# Nanobody replacements against a Robertkochia glyoxalase superfamily protein

The target was a glyoxalase superfamily protein from Robertkochia, and the most distinctive residue of its site was Asp36, an acidic loop residue approached by both CDR1 and CDR3 of the starting nanobody. Beside it lay the loop from Ala40 to Gly42 and strands bearing Phe34, Tyr43, Gln56 and Trp57. All structures and interface effects described here were computed, not measured.

Target sequence: MVLNLKEIHPVLPVKDVKLALNFYTKQLGFELCFMDSENAPGYAGVRKEGAEIHLQWHHSSEWVDGIDRPQLRILCADPDILFRAWRHLVGNEEAGLRDTPWGTREFGVYDPDGNGLIFYRNI

Starting nanobody: QVQLQESGGGLVQAGGSLKLSCTASGLNFGYVAMGWFRQIARKKREFVASISARGGSTNYLDSVKGRFIISRDDAKNTLYLQMNSLKPEDTAVYYCAALPGPELSYTEEGYRYWGQGTQVTVSS

The predicted pose of the binder on its target:
């Protein structure tokens, strides 16, 4: 079968692409795929295994109190291993590793711009 | 460092033509949409034209539609604005701008990278 829909590359809003790249590459171990500028990036992509995320500069006026930012649900084989590596990035017990009433084992990490990354497997 | 440099401005009589160019350095042209804005003396900068990354889509200010043609040469990292049938009302400083990502915008807030502008003066 020839697949027509191949991948989804979410575009997350960030205030500063260089700082976001540092978070995704240094803290979460993503690899840089591309960027529009080495010294002043405004659009870049990062990938870890099968997950590719794009980061786009948005004007700072967008970040008002209570703004709702994207959340990505990332299906993975073993969220426990990821949680052990990244527990220092989990800000509270509500985002910590748990079995949910809707049938997943999951935890969440927020990037510096408030975008959520929820790593989960089905139970 | 990202630099956008406009050229091709000057003085022209009404009905004439000019072609503006904008060259980019420090920026991978294939990842940005491009636009032209203009500032008429003592007024806010206004949108003139935009072209998507890779050139598939264009938008124009209504008053220039049919007279101005935006284009890009990604191999040369160069944006163009062909301006035909020029009117005195087109007199302005013209700015090249780049929007990170493939989307288009009519507003300045969407554009992160800006040139310093080139003067176009259309005499009666």
């Amino acid at each position: 079968m020839v697949l027509n829909l191949k991948e989804i590359h979410p575009v997350l809003p960030v205030k500063d692409v260089k700082l976001a790249l540092n978070f995704y590459t240094k803290q979460l171990g993503f690899e840089l795929c591309f960027m529009d500028s080495e010294n002043a990036p405004g659009y870049a992509g990062v990938r870890k295994e099968g997950a590719e995320i794009h980061l786009q500069w948005h004007h700072s006026s967008e970040w008002v109190d209570g703004i709702d930012r994207p959340q990505l649900r990332i299906l993975c084989a073993d969220p426990d291993i990821l949680f052990r590596a990244w527990r220092h990035l989990v800000g509270n017990e509500e985002a910590g590793l748990r079995d949910t009433p809707w049938g997943t084992r999951e935890f969440g990490v927020y990037d510096p711009d408030g975008n959520g990354l929820i790593f989960y497997r089905n139970i | 460092q990202v630099q956008l440099q406009e050229s091709g401005g000057g003085l022209v009589q009404a009905g004439g033509s000019l072609k503006l160019s904008c060259t980019a350095s420090g920026l991978n042209f294939g990842y940005v949409a491009m636009g032209w804005f203009r500032q008429i003396a003592r007024k806010k900068r206004e949108f003139v034209a935009s072209i998507s990354a890779r050139g598939g889509s264009t938008n124009y200010l209504d008053s220039v539609k049919g007279r101005f043609i935006i284009s890009r040469d990604d191999a040369k990292n160069t944006l163009y604005l062909q301006m035909n049938s020029l009117k005195p009302e087109d007199t302005a400083v013209y700015y090249c701008a780049a929007l990170p990502g493939p989307e288009l915008s009519y507003t300045e807030e969407g554009y992160r990278y800006w040139g310093q502008g080139t003067q176009v003066t259309v005499s009666s």

Numbering runs sequentially along each chain, without an antibody scheme. Replacements were always in the nanobody, and each mutant was built from and compared with the current lead, initially the starting design.

## 1. Positions 109, 110 and 112

In CDR3, glutamate 109 was changed to isoleucine, glycine 110 to leucine and arginine 112 to valine. Glu109 had rested on target His59 and Arg112 on target Trp57, which Gly110 only grazed. The mutant was predicted to be deleterious. The hydrophobic substitutes kept these contacts and nanobody Val32 gained one with target Asp36, but nanobody Glu103 lost its hydrogen bond to target Gln56, a possible cause.

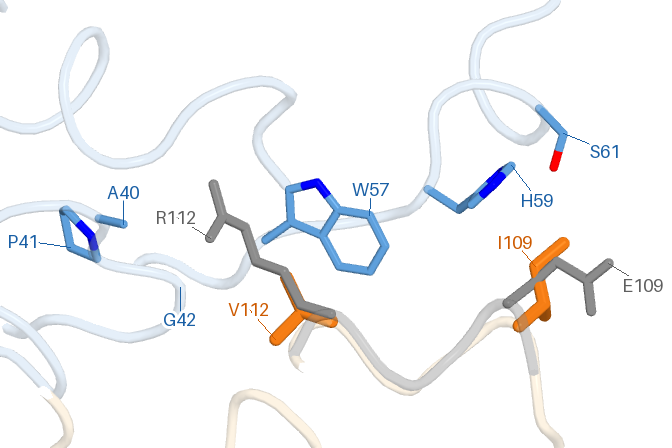
Arginine 112 to valine and glutamate 109 to isoleucine near target Trp57 and His59, with old side chains gray, new ones orange and target residues blue. Here and below, any dashes link polar atoms that lie close in one sampled model; the text goes by what most predictions agree on, which may be fewer bonds.

## 2. Position 26

Glycine 26, whose CDR1 backbone hydrogen-bonded to target Ser37, was changed to serine. The predicted effect was neutral. The bond persisted, presumably because it needed no particular side chain.

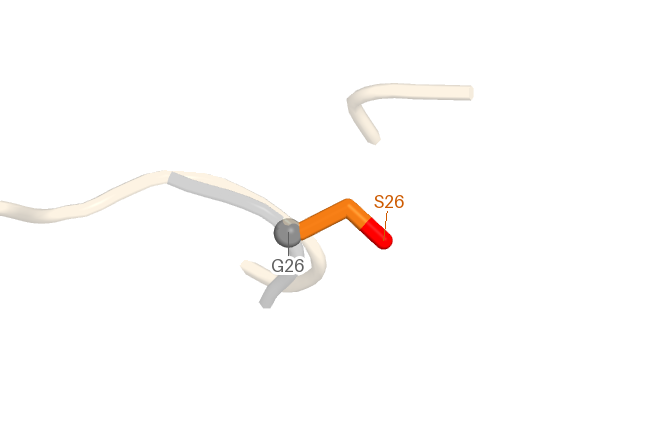
Glycine 26 to serine, with no target residue near enough to draw.

## 3. Positions 31, 101 and 103

This mutant combined tyrosine 31 to tryptophan, glycine 101 to histidine and glutamate 103 to leucine. Tyr31 had lain against target Phe34 and Asp36, Gly101 had skimmed target Tyr43 and Gln56, and Glu103 had hydrogen-bonded to that glutamine. Together they were predicted to be strongly deleterious. No reliable binding arrangement emerged; added bulk or the loss of a polar group may have been responsible.

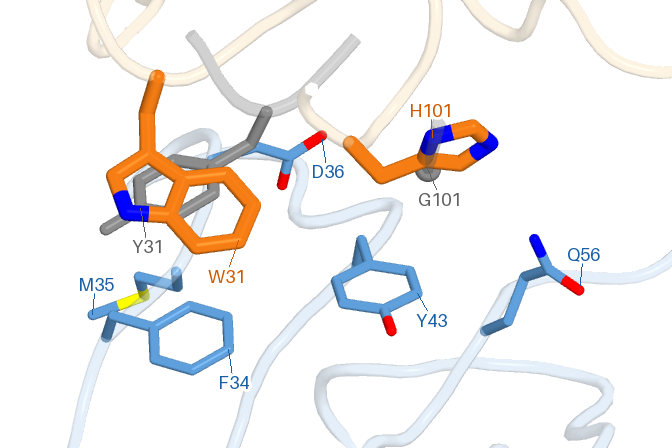
Tyrosine 31 to tryptophan and glycine 101 to histidine near target Phe34, Asp36, Tyr43 and Gln56.

## 4. Positions 26, 27 and 101

Glycine 26 was changed to arginine, leucine 27 to glutamate and glycine 101 to glutamine. The original residues had met target Ser37, Asp36 and, marginally, Tyr43 and Gln56, respectively. A severely deleterious effect was predicted, and the nanobody could not be placed with confidence. Glu27 may have repelled target Asp36, or Gln101 may have lacked room.

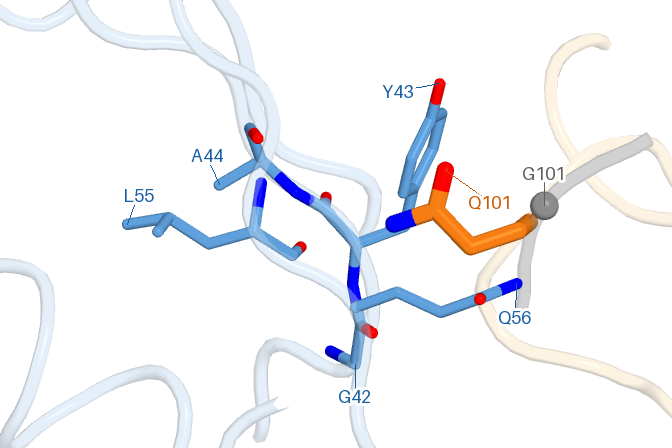
Glycine 101 to glutamine, overlaid on the earlier design's pose, near target Gly42, Tyr43 and Gln56.

## 5. Position 99

Leucine 99, in slight contact with target Gln56 from CDR3, was changed to lysine. This was predicted to be beneficial, and the mutant became the current lead. Lys99 remained peripheral, and nanobody Tyr113 lost its hydrogen bond to target Asp36, so the contacts did not explain the gain.

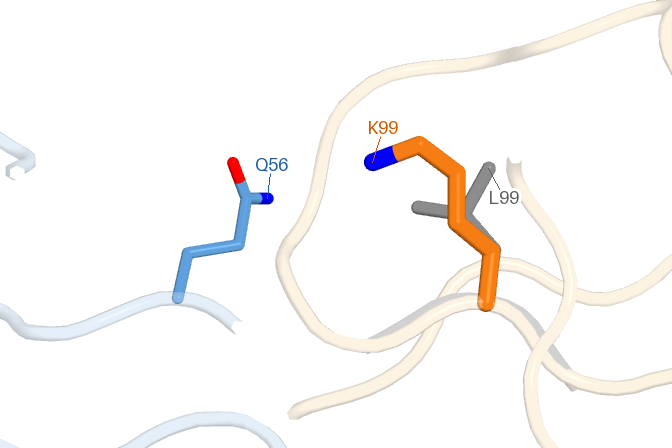
Leucine 99 to lysine beside target Gln56.

## 6. Positions 110 and 112

Glycine 110 and arginine 112 were both changed to lysine. In the current lead, Gly110 grazed target Trp57, while Arg112 packed against it and hydrogen-bonded to the backbone of target Pro41. The pair was predicted to be beneficial and was carried forward. Lys110 stayed marginal, whereas Lys112 gave up the hydrogen bond and lay against target Gly42 and Trp57. Its slimmer tip may have fitted better there, although neither replacement was tested alone.

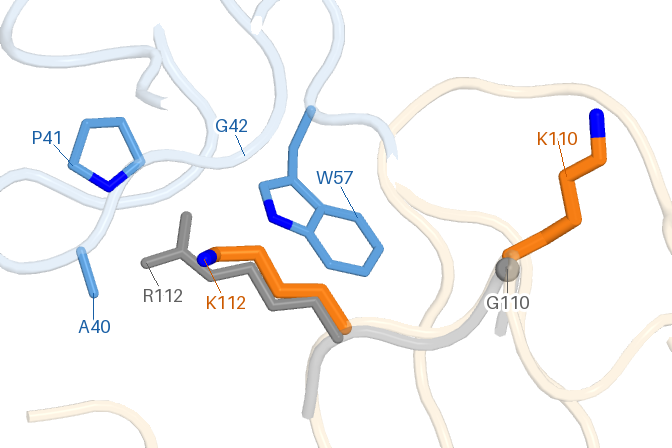
Arginine 112 to lysine and glycine 110 to lysine near target Pro41, Gly42 and Trp57.

## 7. Positions 28 and 101

Asparagine 28 to threonine was paired with glycine 101 to phenylalanine. Asn28 had packed against target Asp36 and shared a main-chain hydrogen bond with it; Gly101 had brushed target Tyr43 and Gln56. The prediction was strongly deleterious. Thr28 kept its predecessor's contacts and added a bond to the Asp36 backbone, while Phe101 packed against Tyr43 and bonded through its backbone to Gln56. However, nanobody Leu27 and Pro102 lost their packing, suggesting that the new contacts displaced better ones.

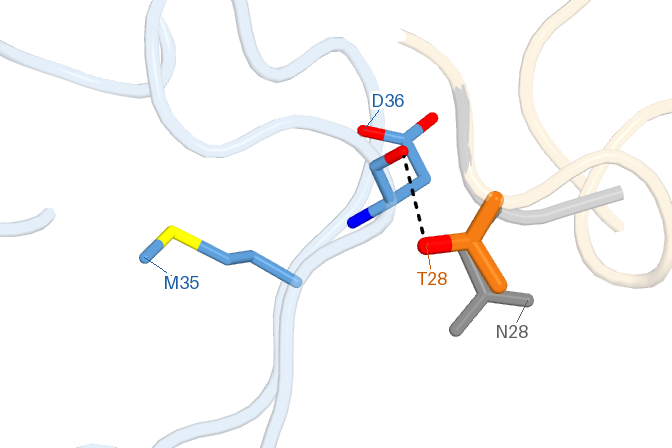
Asparagine 28 to threonine beside target Met35 and Asp36.

## 8. Positions 27, 28 and 109

The replacements were leucine 27 to histidine, asparagine 28 to aspartate and glutamate 109 to aspartate. Leu27 and Asn28 had adjoined target Asp36, while Glu109 now only skirted target Trp57 and His59. This combination was predicted to be deleterious. Asp28 kept the main-chain bond and Asp109 stayed peripheral, but His27 made only faint contact, and nanobody Lys112 and Tyr113 disengaged from target Gly42. Looser packing and a like charge beside Asp36 were plausible causes.

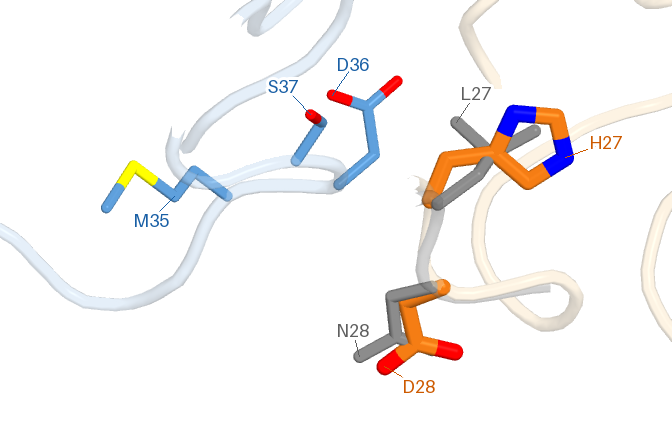
Asparagine 28 to aspartate and leucine 27 to histidine near target Asp36 and Ser37.

## 9. Position 113

Tyrosine 113, hydrogen-bonded from CDR3 to the backbone of target Ala40 and Gly42, was changed to lysine. The replacement was predicted to be deleterious. Lys113 found no stable partner, and nanobody Lys112 shifted from target Gly42 to bond with the Pro41 backbone, while nanobody Glu109 regained target His59. The rigid ring had probably held its hydroxyl where a flexible amine would not stay.

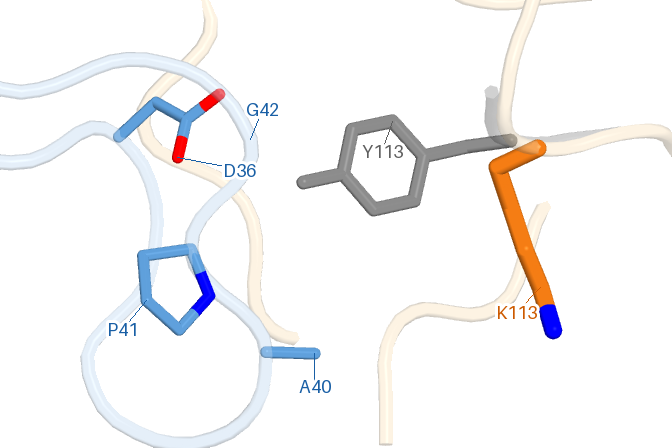
Tyrosine 113 to lysine near target Asp36, Ala40, Pro41 and Gly42.

## 10. Positions 101 and 113

Glycine 101, at the edge of target Tyr43 and Gln56, was changed to aspartate, and tyrosine 113, bonded to target Ala40 and Gly42, to methionine. The mutant was predicted to be highly deleterious and had no dependable pose. Methionine lacked the bonding hydroxyl, and Asp101 may have disturbed CDR3.

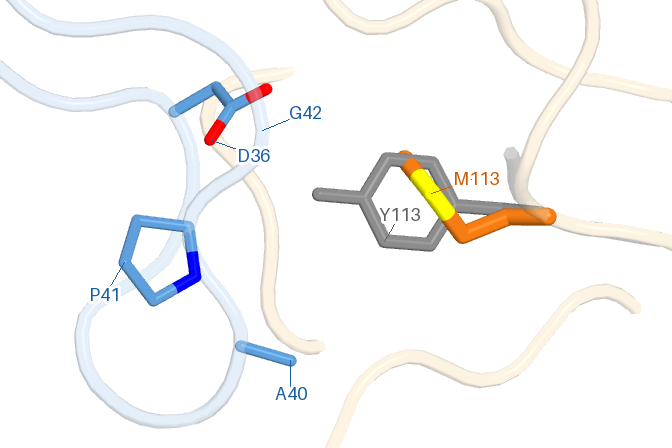
Tyrosine 113 to methionine, overlaid on the earlier design's pose, near target Ala40, Pro41 and Gly42.

## 11. Positions 32 and 101

Valine 32 to tyrosine in CDR1 accompanied glycine 101 to alanine. Both original residues had made only glancing contact, Val32 with target Asp36 and Gly101 with target Tyr43 and Gln56. The predicted effect was again strongly deleterious, leaving the binding geometry uncertain. Tyr32 may have been too large, or the loop may have needed a backbone shape that glycine adopts most easily.

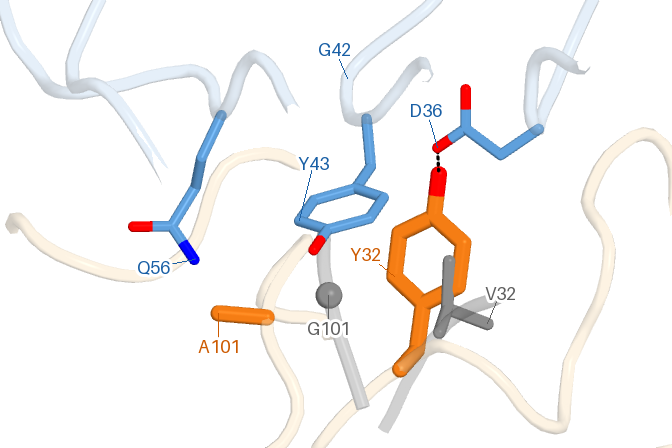
Valine 32 to tyrosine and glycine 101 to alanine near target Asp36, Tyr43 and Gln56.

## 12. Positions 31 and 113

Tyrosine 31 was changed to serine and tyrosine 113 to leucine. The former had covered target Phe34 and Asp36, and the latter had bonded to target Ala40 and Gly42. Together these were predicted to be severely deleterious. No trustworthy complex was obtained, perhaps because CDR1 packing and CDR3 hydrogen bonding were weakened at once.

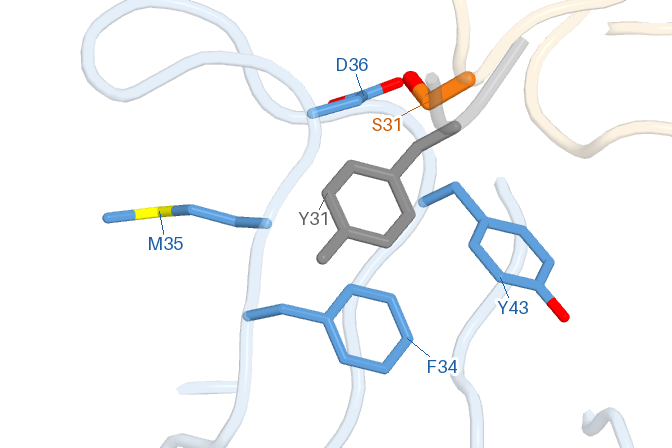
Tyrosine 31 to serine near target Phe34, Met35, Asp36 and Tyr43.

## 13. Positions 27 and 102

Leucine 27, against target Asp36, was changed to phenylalanine, and proline 102, against target Tyr43, to asparagine. The outcome was predicted to be strongly deleterious. Phe27 moved onto target Ser37 and Asn102 made no lasting contact, despite a new salt bridge between nanobody Lys110 and target Glu62. Proline packs well on aromatic rings and stiffens loops, so its removal probably contributed.

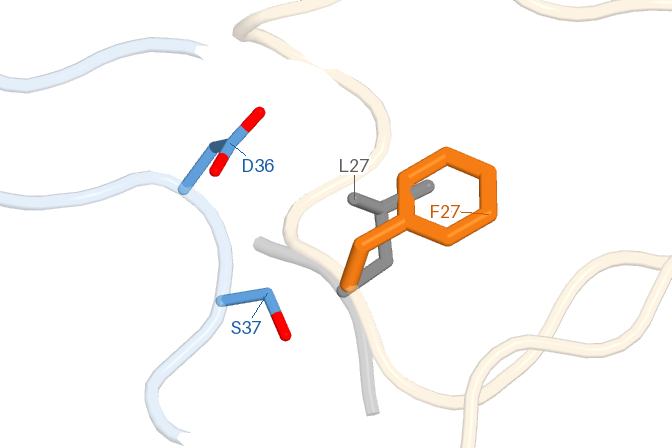
Leucine 27 to phenylalanine beside target Asp36 and Ser37.

## 14. Positions 32, 100 and 103

This mutant carried valine 32 to histidine, proline 100 to serine and glutamate 103 to threonine. Pro100 had nestled among target Gly42, Tyr43 and Trp57, with a backbone bond to target Gln56; Val32 and Glu103 had only grazed target Asp36 and Gln56, respectively. A large deleterious effect was predicted, with no credible pose. Loss of the proline's packing was a likely cause, though not an isolated one.

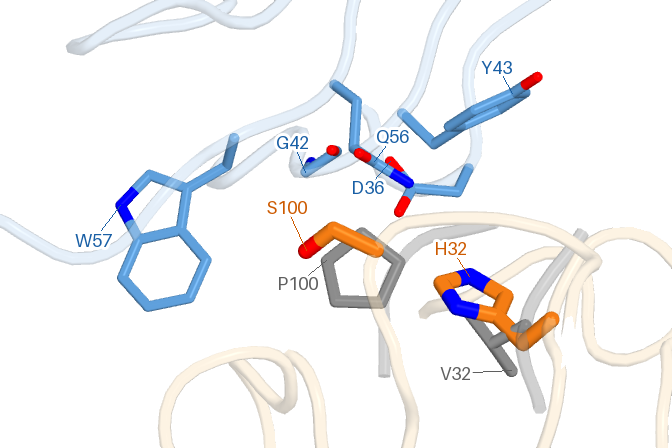
Proline 100 to serine and valine 32 to histidine near target Asp36, Tyr43, Gln56 and Trp57.

## 15. Position 28

Asparagine 28, which packed and shared a main-chain bond with target Asp36, was changed to isoleucine. This was predicted to be neutral, and the current lead was retained. Both interactions survived, suggesting that the side-chain amide was dispensable.

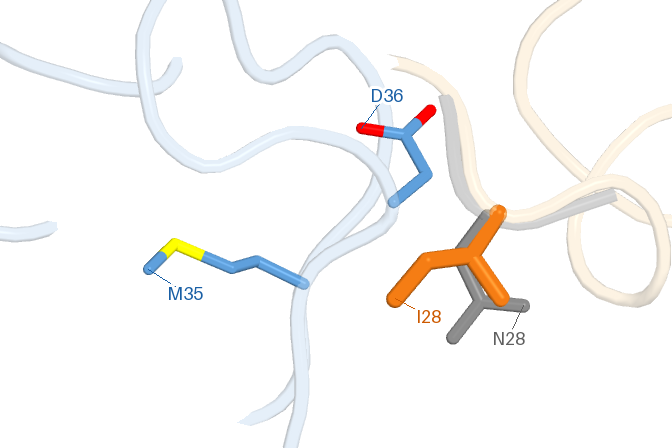
Asparagine 28 to isoleucine beside target Met35 and Asp36.

## 16. Position 31

Tyrosine 31, lying against target Phe34 and Asp36, was changed to leucine. The prediction was neutral, so the tyrosine stayed. Leu31 reached Asp36 but not Phe34, while nanobody Glu109 gained packing on target His59. An aromatic ring was apparently not essential here.

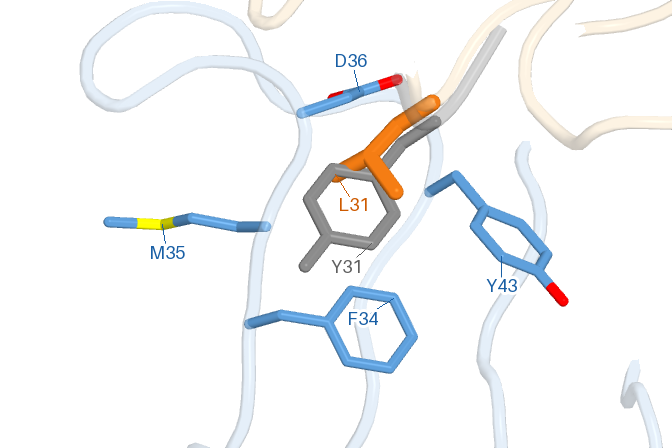
Tyrosine 31 to leucine near target Phe34, Met35, Asp36 and Tyr43.

## 17. Positions 28, 32 and 106

Asparagine 28 was changed to isoleucine, valine 32 to asparagine and, in CDR3, tyrosine 106 to proline. Asn28 had engaged target Asp36, Val32 had scarcely reached it, and Tyr106 had lacked a consistent target partner. The combination was predicted to be beneficial and became the current lead. Ile28 preserved the existing contacts, Asn32 hydrogen-bonded to Asp36, and nanobody Tyr31 extended its packing to target Met35. Since Ile28 alone had been neutral, the new bond was a plausible explanation, but Pro106 may have helped by shaping CDR3 without touching the target.

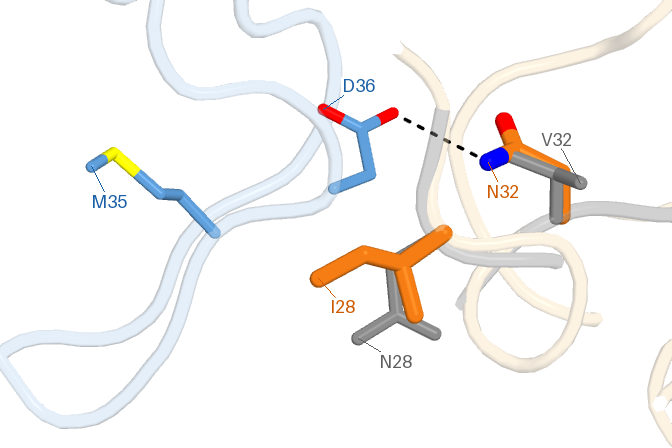
Asparagine 28 to isoleucine and valine 32 to asparagine beside target Met35 and Asp36.

## The final design and what the predictions favor

Mutant 17 was the best design overall, carrying Ile28, Asn32, Lys99, Pro106, Lys110 and Lys112. Its interface was confidently modelled and was predicted to be far better than the starting one.

Final nanobody: QVQLQESGGGLVQAGGSLKLSCTASGLIFGYNAMGWFRQIARKKREFVASISARGGSTNYLDSVKGRFIISRDDAKNTLYLQMNSLKPEDTAVYYCAAKPGPELSPTEEKYKYWGQGTQVTVSS

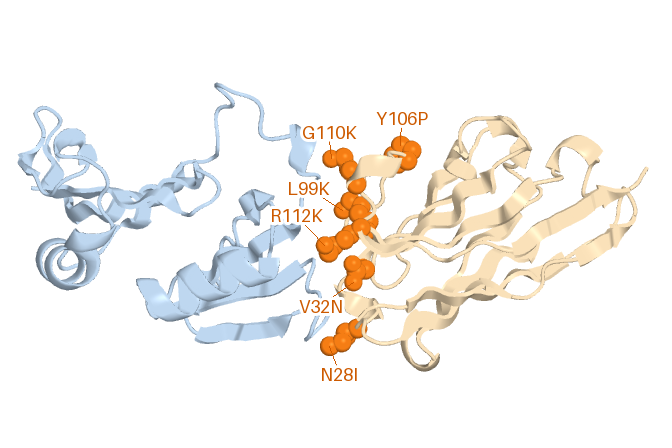
The final complex, with the target pale blue, the nanobody pale orange and side chains differing from the start as orange spheres.

In CDR1, the predictions favored surrounding target Asp36 with leucine at 27, a main-chain bond from 28 and a compact hydrogen-bond donor, asparagine, at 32. Position 31 accepted tyrosine or leucine, and position 26, bonded through its backbone to target Ser37, accepted glycine or serine.

In CDR3, they favored Pro100 and Pro102 against target Trp57 and Tyr43, Lys112 along target Gly42 and Trp57, and the hydroxyl-bearing ring of Tyr113 for the backbone of target Ala40 and Gly42. Lysines at 99 and 110 accompanied gains despite little direct contact.

The predictions argued against removing Tyr113 and, less directly, against losing either of those prolines, placing acidic side chains beside target Asp36 or putting large rings at 32. Every mutant that replaced Gly101 fared far worse, and although each carried other replacements, the pattern favored keeping that glycine.